The HepT-like domain-containing protein from Microcystis poses a mixed chemical problem. Its helices and an adjoining loop present greasy side chains beside amides, hydroxyls and charges, so a binder must cover the greasy patches without leaving polar groups buried and unpaired. The binder here is a nanobody, numbered sequentially along its chain rather than by an antibody scheme.

Target: MTNLSIQDRINQELNKIFQALQQLEIFLRELSHQSNVMYQNALINSIALNLHGVYTGIERIFEAIAKKIDQRFPTGDKWHRDLLEQMSVDIPRVRKAVITEETRLILDELRRFRQIED

Starting nanobody: QVQLQESGGGLVAAGGSLRLSCAASGNISNLFAMGWYRQAPGKERELVASITYNGSTFYADSVKGRFTISRDNAKNTVYLAMASLKPEDTAVYYCAAQDRLAILDLGSFLFGGAYWGQGTQVTVSS

Co-folded model of the target and the binder:
């Protein structure tokens, strides 16, 4: 069985992430116009599922970057958080930061909200 | 930089059809997705349709079954075929493009990291 190239793996995850982001845009807009509490709750649940999918997809891409490009993967109990930090900094002669500090903070909130273990 | 050039807007009677085009040029090698938003007077800009590098499509519910997005990779151009047009489809239609890095950097994506065209007017008369 042939493993996907890093480029193919990243592109597959980006496609899933992009679809989830577009669905989030639609659900958030619908929520802002909805007054029915039961429908609001259904929208909130759908939003939460899509946010989880976005976070999971991004983390999988970061794992691939860490392993294949950085050739350094965080170890220990807090590796999810350390991975986000690693993506937020330049690595000299290898690559620039993948995400801004603002994005790192957003992703860290999503990680905690979804109860993803360190 | 990426430049987006829309064309194909105009005036059409209800029930009619139009085809919008958006050509991308410049540093396009990292583009991941292109799509269409629209903004009617007094309303927020809303997503209409999008297409990714591998041809996956997305449609707003209000246009499903009436609009079709497609892509010509050789010309770096996306098309929006609009059929069964209604007066409520009247809006300025904007082409948008998103590169791979902006998707990963959610702050940039969520707060205006896309490339935008100038817009093309579509008017559907009743």
């Amino acid at each position: 069985m042939t493993n996907l190239s890093i480029q193919d793996r990243i592109n597959q995850e980006l496609n899933k992430i992009f679809q989830a982001l577009q669905q989030l845009e639609i659900f958030l807009r619908e929520l802002s116009h909805q007054s029915n509490v039961m429908y609001q709750n259904a929208l909130i649940n759908s939003i939460a599922l899509n946010l989880h999918g976005v976070y999971t997809g991004i983390e999988r891409i970061f794992e691939a970057i860490a392993k294949k490009i950085d050739q350094r993967f965080p170890t220990g109990d807090k590796w999810h958080r350390d991975l986000l930090e690693q993506m937020s900094v330049d690595i000299p002669r290898v690559r620039k930061a993948v995400i801004t500090e603002e994005t790192r903070l957003i992703l860290d909130e999503l990680r905690r909200f979804r109860q993803i273990e360190d | 930089q990426v430049q987006l050039q829309e064309s194909g807007g105009g005036l059409v009677a209800a029930g009619g059809s139009l085809r919008l085009s958006c050509a991308a040029s410049g540093n396009i090698s990292n583009l991941f997705a292109m799509g269409w938003y629209r903004q009617a007077p007094g309303k927020e800009r809303e997503l209409v349709a999008s297409i990714t590098y591998n041809g996956s499509t997305f449609y707003a519910d209000s246009v499903k079954g009436r609009f079709t997005i497609s892509r010509d990779n050789a010309k770096n151009t996306v098309y929006l075929a609009m059929a069964s047009l209604k007066p409520e489809d009247t809006a300025v239609y904007y082409c948008a493009a998103q590169d791979r890095l902006a998707i990963l950097d959610l702050g940039s994506f969520l707060f205006g990291g896309a490339y935008w065209g100038q817009g093309t007017q579509v008017t559907v008369s009743s």

Every structure and outcome below comes from computer prediction, and none is measured in a laboratory. Each trial mutates the parent, the best design up to that point. Mutations are always in the binder.

## Trial 1: positions 105 and 108

Q: In CDR3, Asp105 hydrogen-bonds to target Thr100 and Thr103 and packs against Ile99 and Thr100, while Ser108 grazes target Thr103. What happens with glutamate in place of Asp105 and asparagine in place of Ser108?

A: Predicted affinity decreases. Glu105 keeps the hydrogen bonds but loses the packing, and Asn108 finds no steady partner. Binder Leu106 and Gly107 lose their backbone bonds to target Thr103, suggesting that the loop shifts.

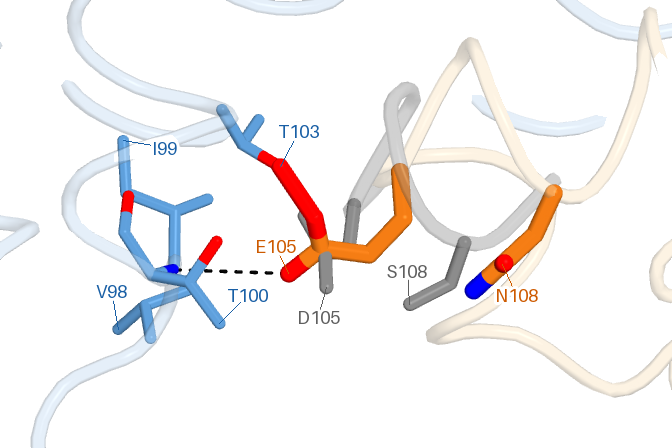
Glutamate at 105 and asparagine at 108 near target Thr100 and Thr103, with old side chains gray, new ones orange and target residues blue. In every panel, a dashed line is a polar contact in that particular model; the text follows the consensus of the predictions, so the two can differ.

## Trial 2: position 100

Q: Arg100 in CDR3 hydrogen-bonds to target Asn11 and lies against Leu14. How does serine in place of Arg100 fare?

A: It ranks worse. Serine only brushes target Leu14 and is probably too short to reach Asn11.

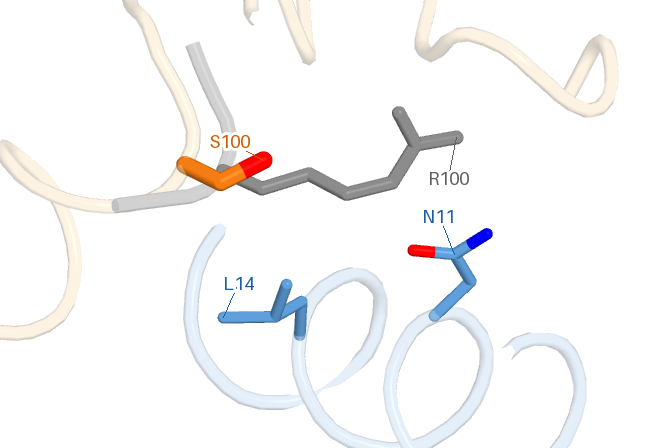
Serine at 100 with target Asn11 and Leu14.

## Trial 3: position 100

Q: What about isoleucine in place of Arg100, beside the same two target residues?

A: The modelled interface deteriorates sharply, and no reliable binding mode emerges. Isoleucine is greasy, but its side chain cannot hydrogen-bond, which may be part of the cost.

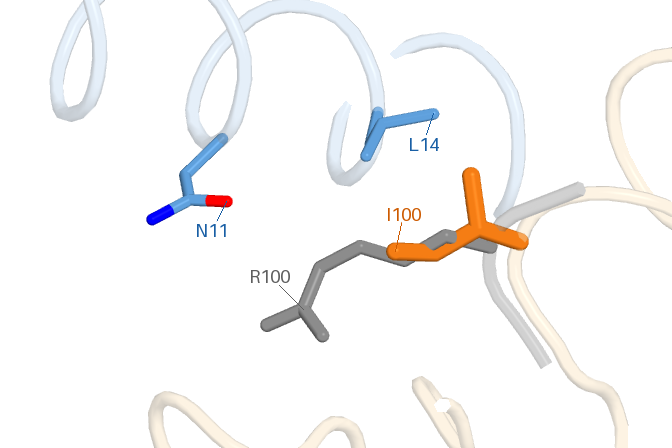
Isoleucine at 100 with target Asn11 and Leu14.

## Trial 4: positions 104 and 107

Q: In CDR3, Leu104 rests on target Leu14 and Ile61, and the backbone of Gly107 bonds to target Thr103. What comes of methionine in place of Leu104 and phenylalanine in place of Gly107?

A: The predicted effect is negative. Met104 adds target Phe62 and Phe107 meets target Ile106, but the backbone bond disappears and binder Asp105 loses a hydrogen bond to target Thr100. The new packing may not repay those losses.

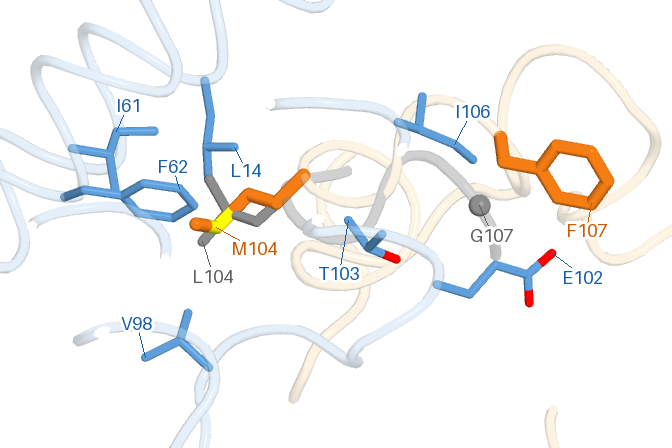
Methionine at 104 and phenylalanine at 107 with target Leu14, Ile61, Phe62, Thr103 and Ile106.

## Trial 5: positions 50 and 56

Q: In CDR2, Ser50 touches target Phe18 and hydrogen-bonds to Gln22, while Ser56 bonds to target Asn15. What follows from aspartate in place of Ser50 and glycine in place of Ser56?

A: Predicted affinity decreases steeply, and the model cannot place the binder with confidence. A charge beside an aromatic ring or the loss of a hydroxyl could each be responsible.

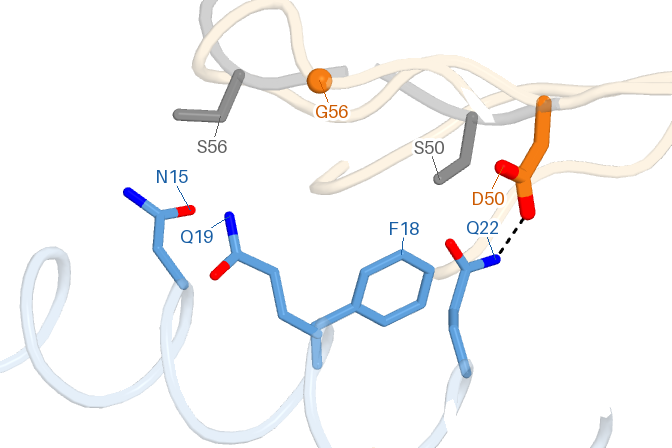
Aspartate at 50 and glycine at 56 with target Asn15, Phe18 and Gln22.

## Trial 6: positions 58 and 107

Q: Phe58 in CDR2 covers target Gln22, Gln23 and Ile26, and Gly107 makes its backbone bond to target Thr103. How do tyrosine in place of Phe58 and leucine in place of Gly107 compare?

A: The pair ranks worse. Tyr58 loses target Gln23, and the salt bridge from binder Glu46 to target Arg29 breaks. Leu107, like phenylalanine before it, trades the backbone bond for contact with target Ile106, though neither is tested alone.

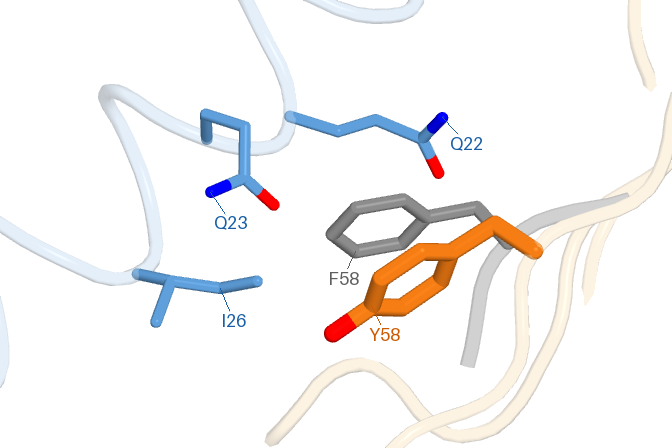
Tyrosine at 58 with target Gln22, Gln23 and Ile26.

## Trial 7: positions 32 and 109

Q: Phe32 in CDR1 contacts target Leu14, Asn15 and Phe18, and Phe109 in CDR3 contacts target Leu21. What do tryptophan in place of Phe32 and methionine in place of Phe109 do?

A: Together they are predicted to be very damaging, leaving no dependable model of the complex. Both remain hydrophobic, so shape may be the problem.

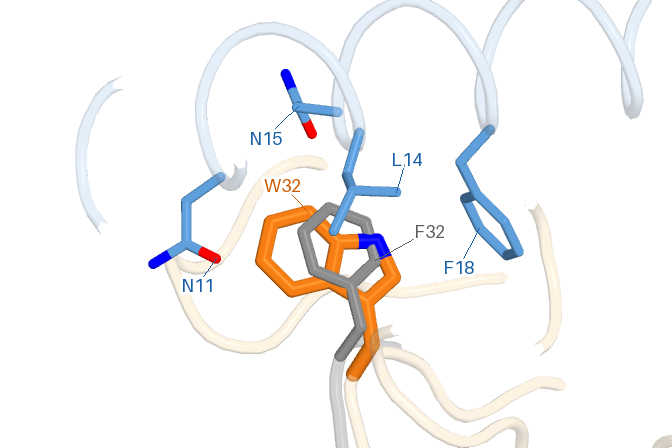
Tryptophan at 32 with target Leu14, Asn15 and Phe18.

## Trial 8: position 33

Q: Ala33 in CDR1 sits against target Phe18. What is the effect of threonine in place of Ala33?

A: The design ranks far worse, with no convincing placement. There may be room for little more than a methyl group against this ring.

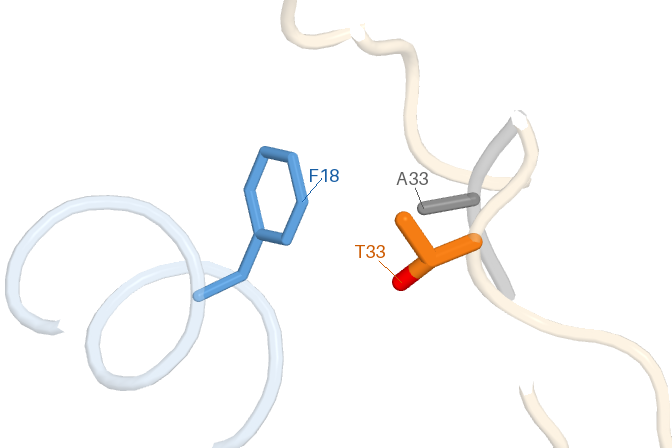
Threonine at 33 with target Phe18.

## Trial 9: positions 53 and 105

Q: Tyr53 in CDR2 leans on target Asn11, and Asp105 bonds to target Thr100 and Thr103. What happens with phenylalanine in place of Tyr53 and arginine in place of Asp105?

A: The predicted effect is strongly negative, and the binding mode becomes uncertain. Arginine may be too long for the space by these threonines, although the missing tyrosine hydroxyl could also matter.

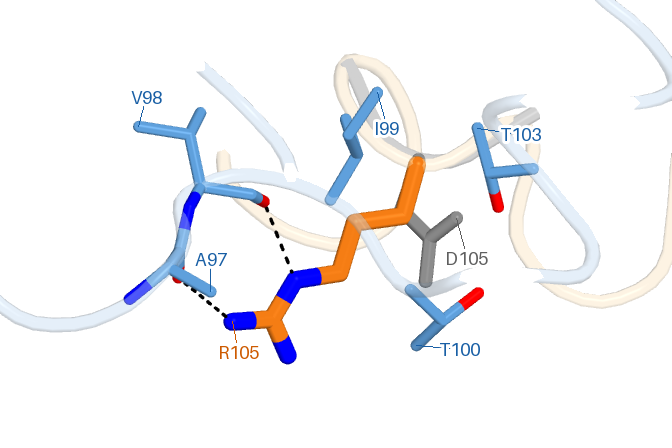
Arginine at 105 with target Ile99, Thr100 and Thr103.

## Trial 10: positions 104 and 109

Q: Leu104 contacts target Leu14 and Ile61, and Phe109 contacts target Leu21. How do threonine in place of Leu104 and tryptophan in place of Phe109 fare?

A: Predicted affinity decreases greatly, and no trustworthy arrangement is found. Threonine may underfill a greasy spot, or tryptophan may crowd its neighbours.

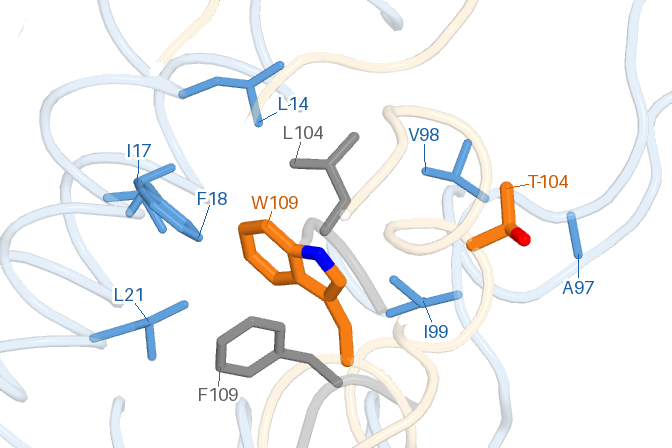
Threonine at 104 and tryptophan at 109, laid onto the parent's pose, with target Leu14, Phe18 and Leu21.

## Trial 11: positions 54 and 58

Q: In CDR2, Asn54 scarcely reaches target Asn15, while Phe58 covers target Gln22, Gln23 and Ile26. What comes of threonine in place of Asn54 and threonine in place of Phe58?

A: The modelled interface improves greatly, and this design becomes the parent. Thr54 packs against target Asn11 and hydrogen-bonds to Asn15, whereas Thr58 just skims target Gln22. Elsewhere, binder Leu104 gains target Val98, and binder Leu106 loses target Leu21 and its backbone bond to Thr103. The new hydrogen bond may help, or removing the ring may let the binder settle differently; the trial cannot separate the two.

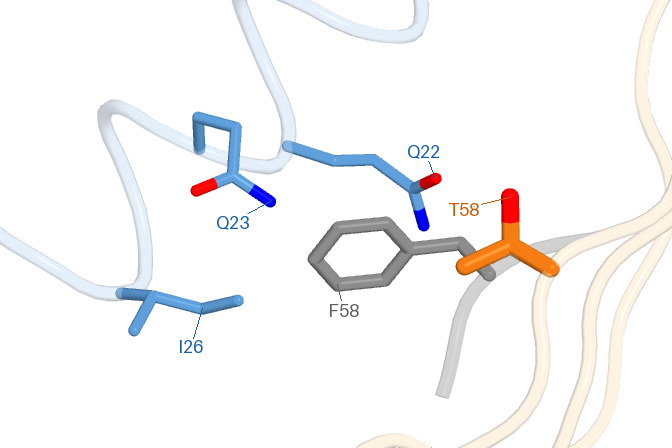
Threonine at 58 with target Gln22, Gln23 and Ile26.

## Trial 12: positions 50 and 101

Q: In the new parent, Ser50 bonds to target Gln22, and Leu101 in CDR3 grazes target Val98. What follows from arginine in place of Ser50 and glutamine in place of Leu101?

A: The variant ranks far worse and cannot be reliably positioned. As with aspartate, a larger, charged residue may fit poorly at 50, but both come with a second mutation.

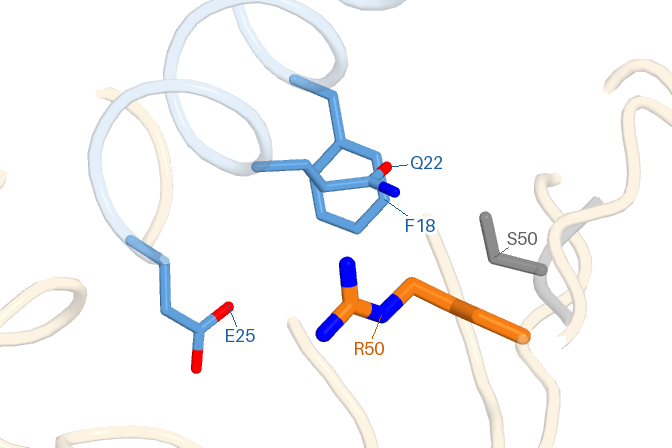
Arginine at 50 with target Phe18, Gln22 and Glu25.

## Trial 13: position 100

Q: Arg100 still bonds to target Asn11 and touches Leu14. What does leucine in place of Arg100 do?

A: It is predicted to be highly damaging, with no clear binding mode. All three replacements lack arginine's long polar reach, and the greasy two fare worse than serine, suggesting that this position needs polarity as well as length.

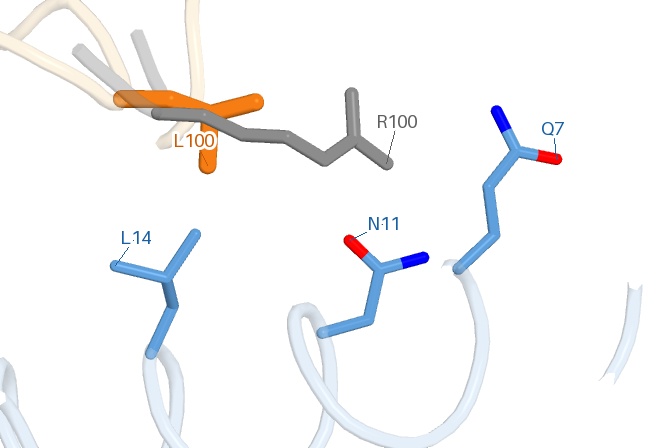
Leucine at 100 with target Asn11 and Leu14.

## Trial 14: position 105

Q: Asp105 now packs against target Ile99, Thr100 and Thr103 and hydrogen-bonds to both threonines. What happens with asparagine in place of Asp105?

A: Predicted affinity increases, and the mutation joins the two threonines in the parent. Asn105 bonds to the backbone of target Val98 and Thr100, keeps a bond to Thr103, and packs against Ile99 and Thr103. Unlike glutamate or arginine, it preserves aspartate's size. Its amide can also donate a hydrogen bond to a backbone carbonyl, which probably suits this loop.

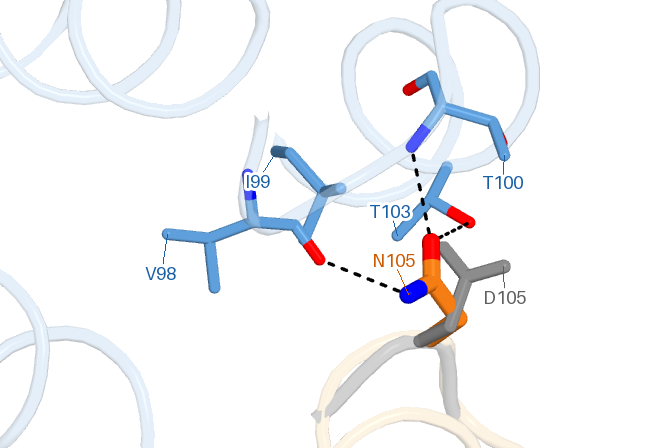
Asparagine at 105 with target Val98, Ile99, Thr100 and Thr103.

## Trial 15: position 103

Q: Ile103 in CDR3 nestles among target Leu14, Ile17 and Phe18. How does tyrosine in place of Ile103 fare?

A: The modelled interface deteriorates severely, and the binder's position is unresolved. A bulky ring tipped with a hydroxyl probably fits this greasy patch poorly.

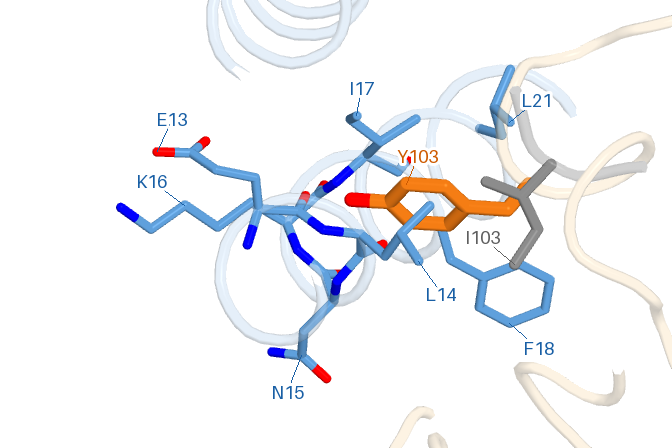
Tyrosine at 103, laid onto the parent's pose, with target Leu14, Ile17 and Phe18.

## Trial 16: positions 33 and 111

Q: Ala33 meets target Phe18, and Phe111 in CDR3 now lies across target Leu21, Leu24, Glu25 and Leu28. What comes of lysine in place of Ala33 and aspartate in place of Phe111?

A: The predicted effect is heavily negative, with no credible complex. Lysine may overfill a spot where even threonine is costly, and aspartate would bring a charge to three leucines and another acid.

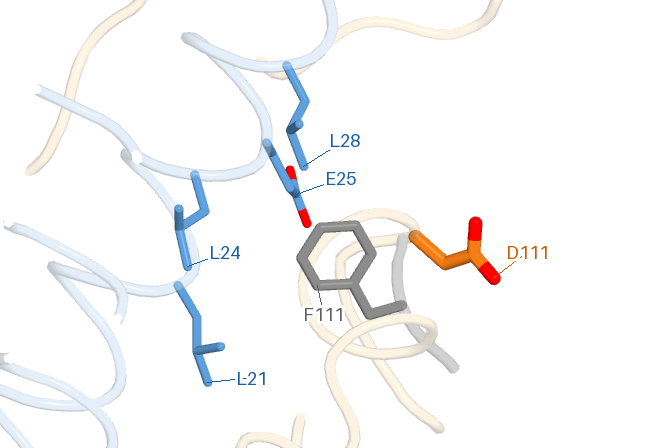
Aspartate at 111 with target Leu21, Leu24, Glu25 and Leu28.

## What the predictions favor

The best design, from trial 14, carries Thr54, Thr58 and Asn105. It ranks far better than the start and has a confidently predicted interface.

Final nanobody: QVQLQESGGGLVAAGGSLRLSCAASGNISNLFAMGWYRQAPGKERELVASITYTGSTTYADSVKGRFTISRDNAKNTVYLAMASLKPEDTAVYYCAAQDRLAILNLGSFLFGGAYWGQGTQVTVSS

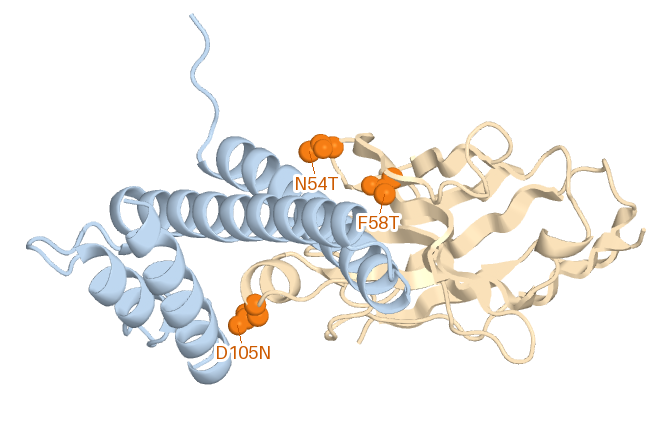
The final complex, with the target pale blue, the binder pale orange and side chains that differ from the start as orange spheres.

The predictions favor a closely fitted hydrophobic centre. Binder Phe32, Ala33, Ile103, Leu104 and Phe109 cover the patch around target Leu14 and Phe18, and Phe111 covers the leucines farther along that helix. Single mutations argue for keeping 33 tiny and 103 aliphatic, while evidence for the others comes only from pairs.

Around that centre, they favor polar groups of matching reach: arginine at 100 for target Asn11, small hydroxyl residues at 50, 52, 54 and 56 for target Gln22 and Asn15, and a short neutral amide at 105 for the target's loop backbone. An aromatic ring at 58 appears dispensable.

They disfavor greasy residues at 100 and extra bulk at 33 or 103. Less certainly, they also argue against long side chains at 105, large ones at 107, and charges at 50 or 111.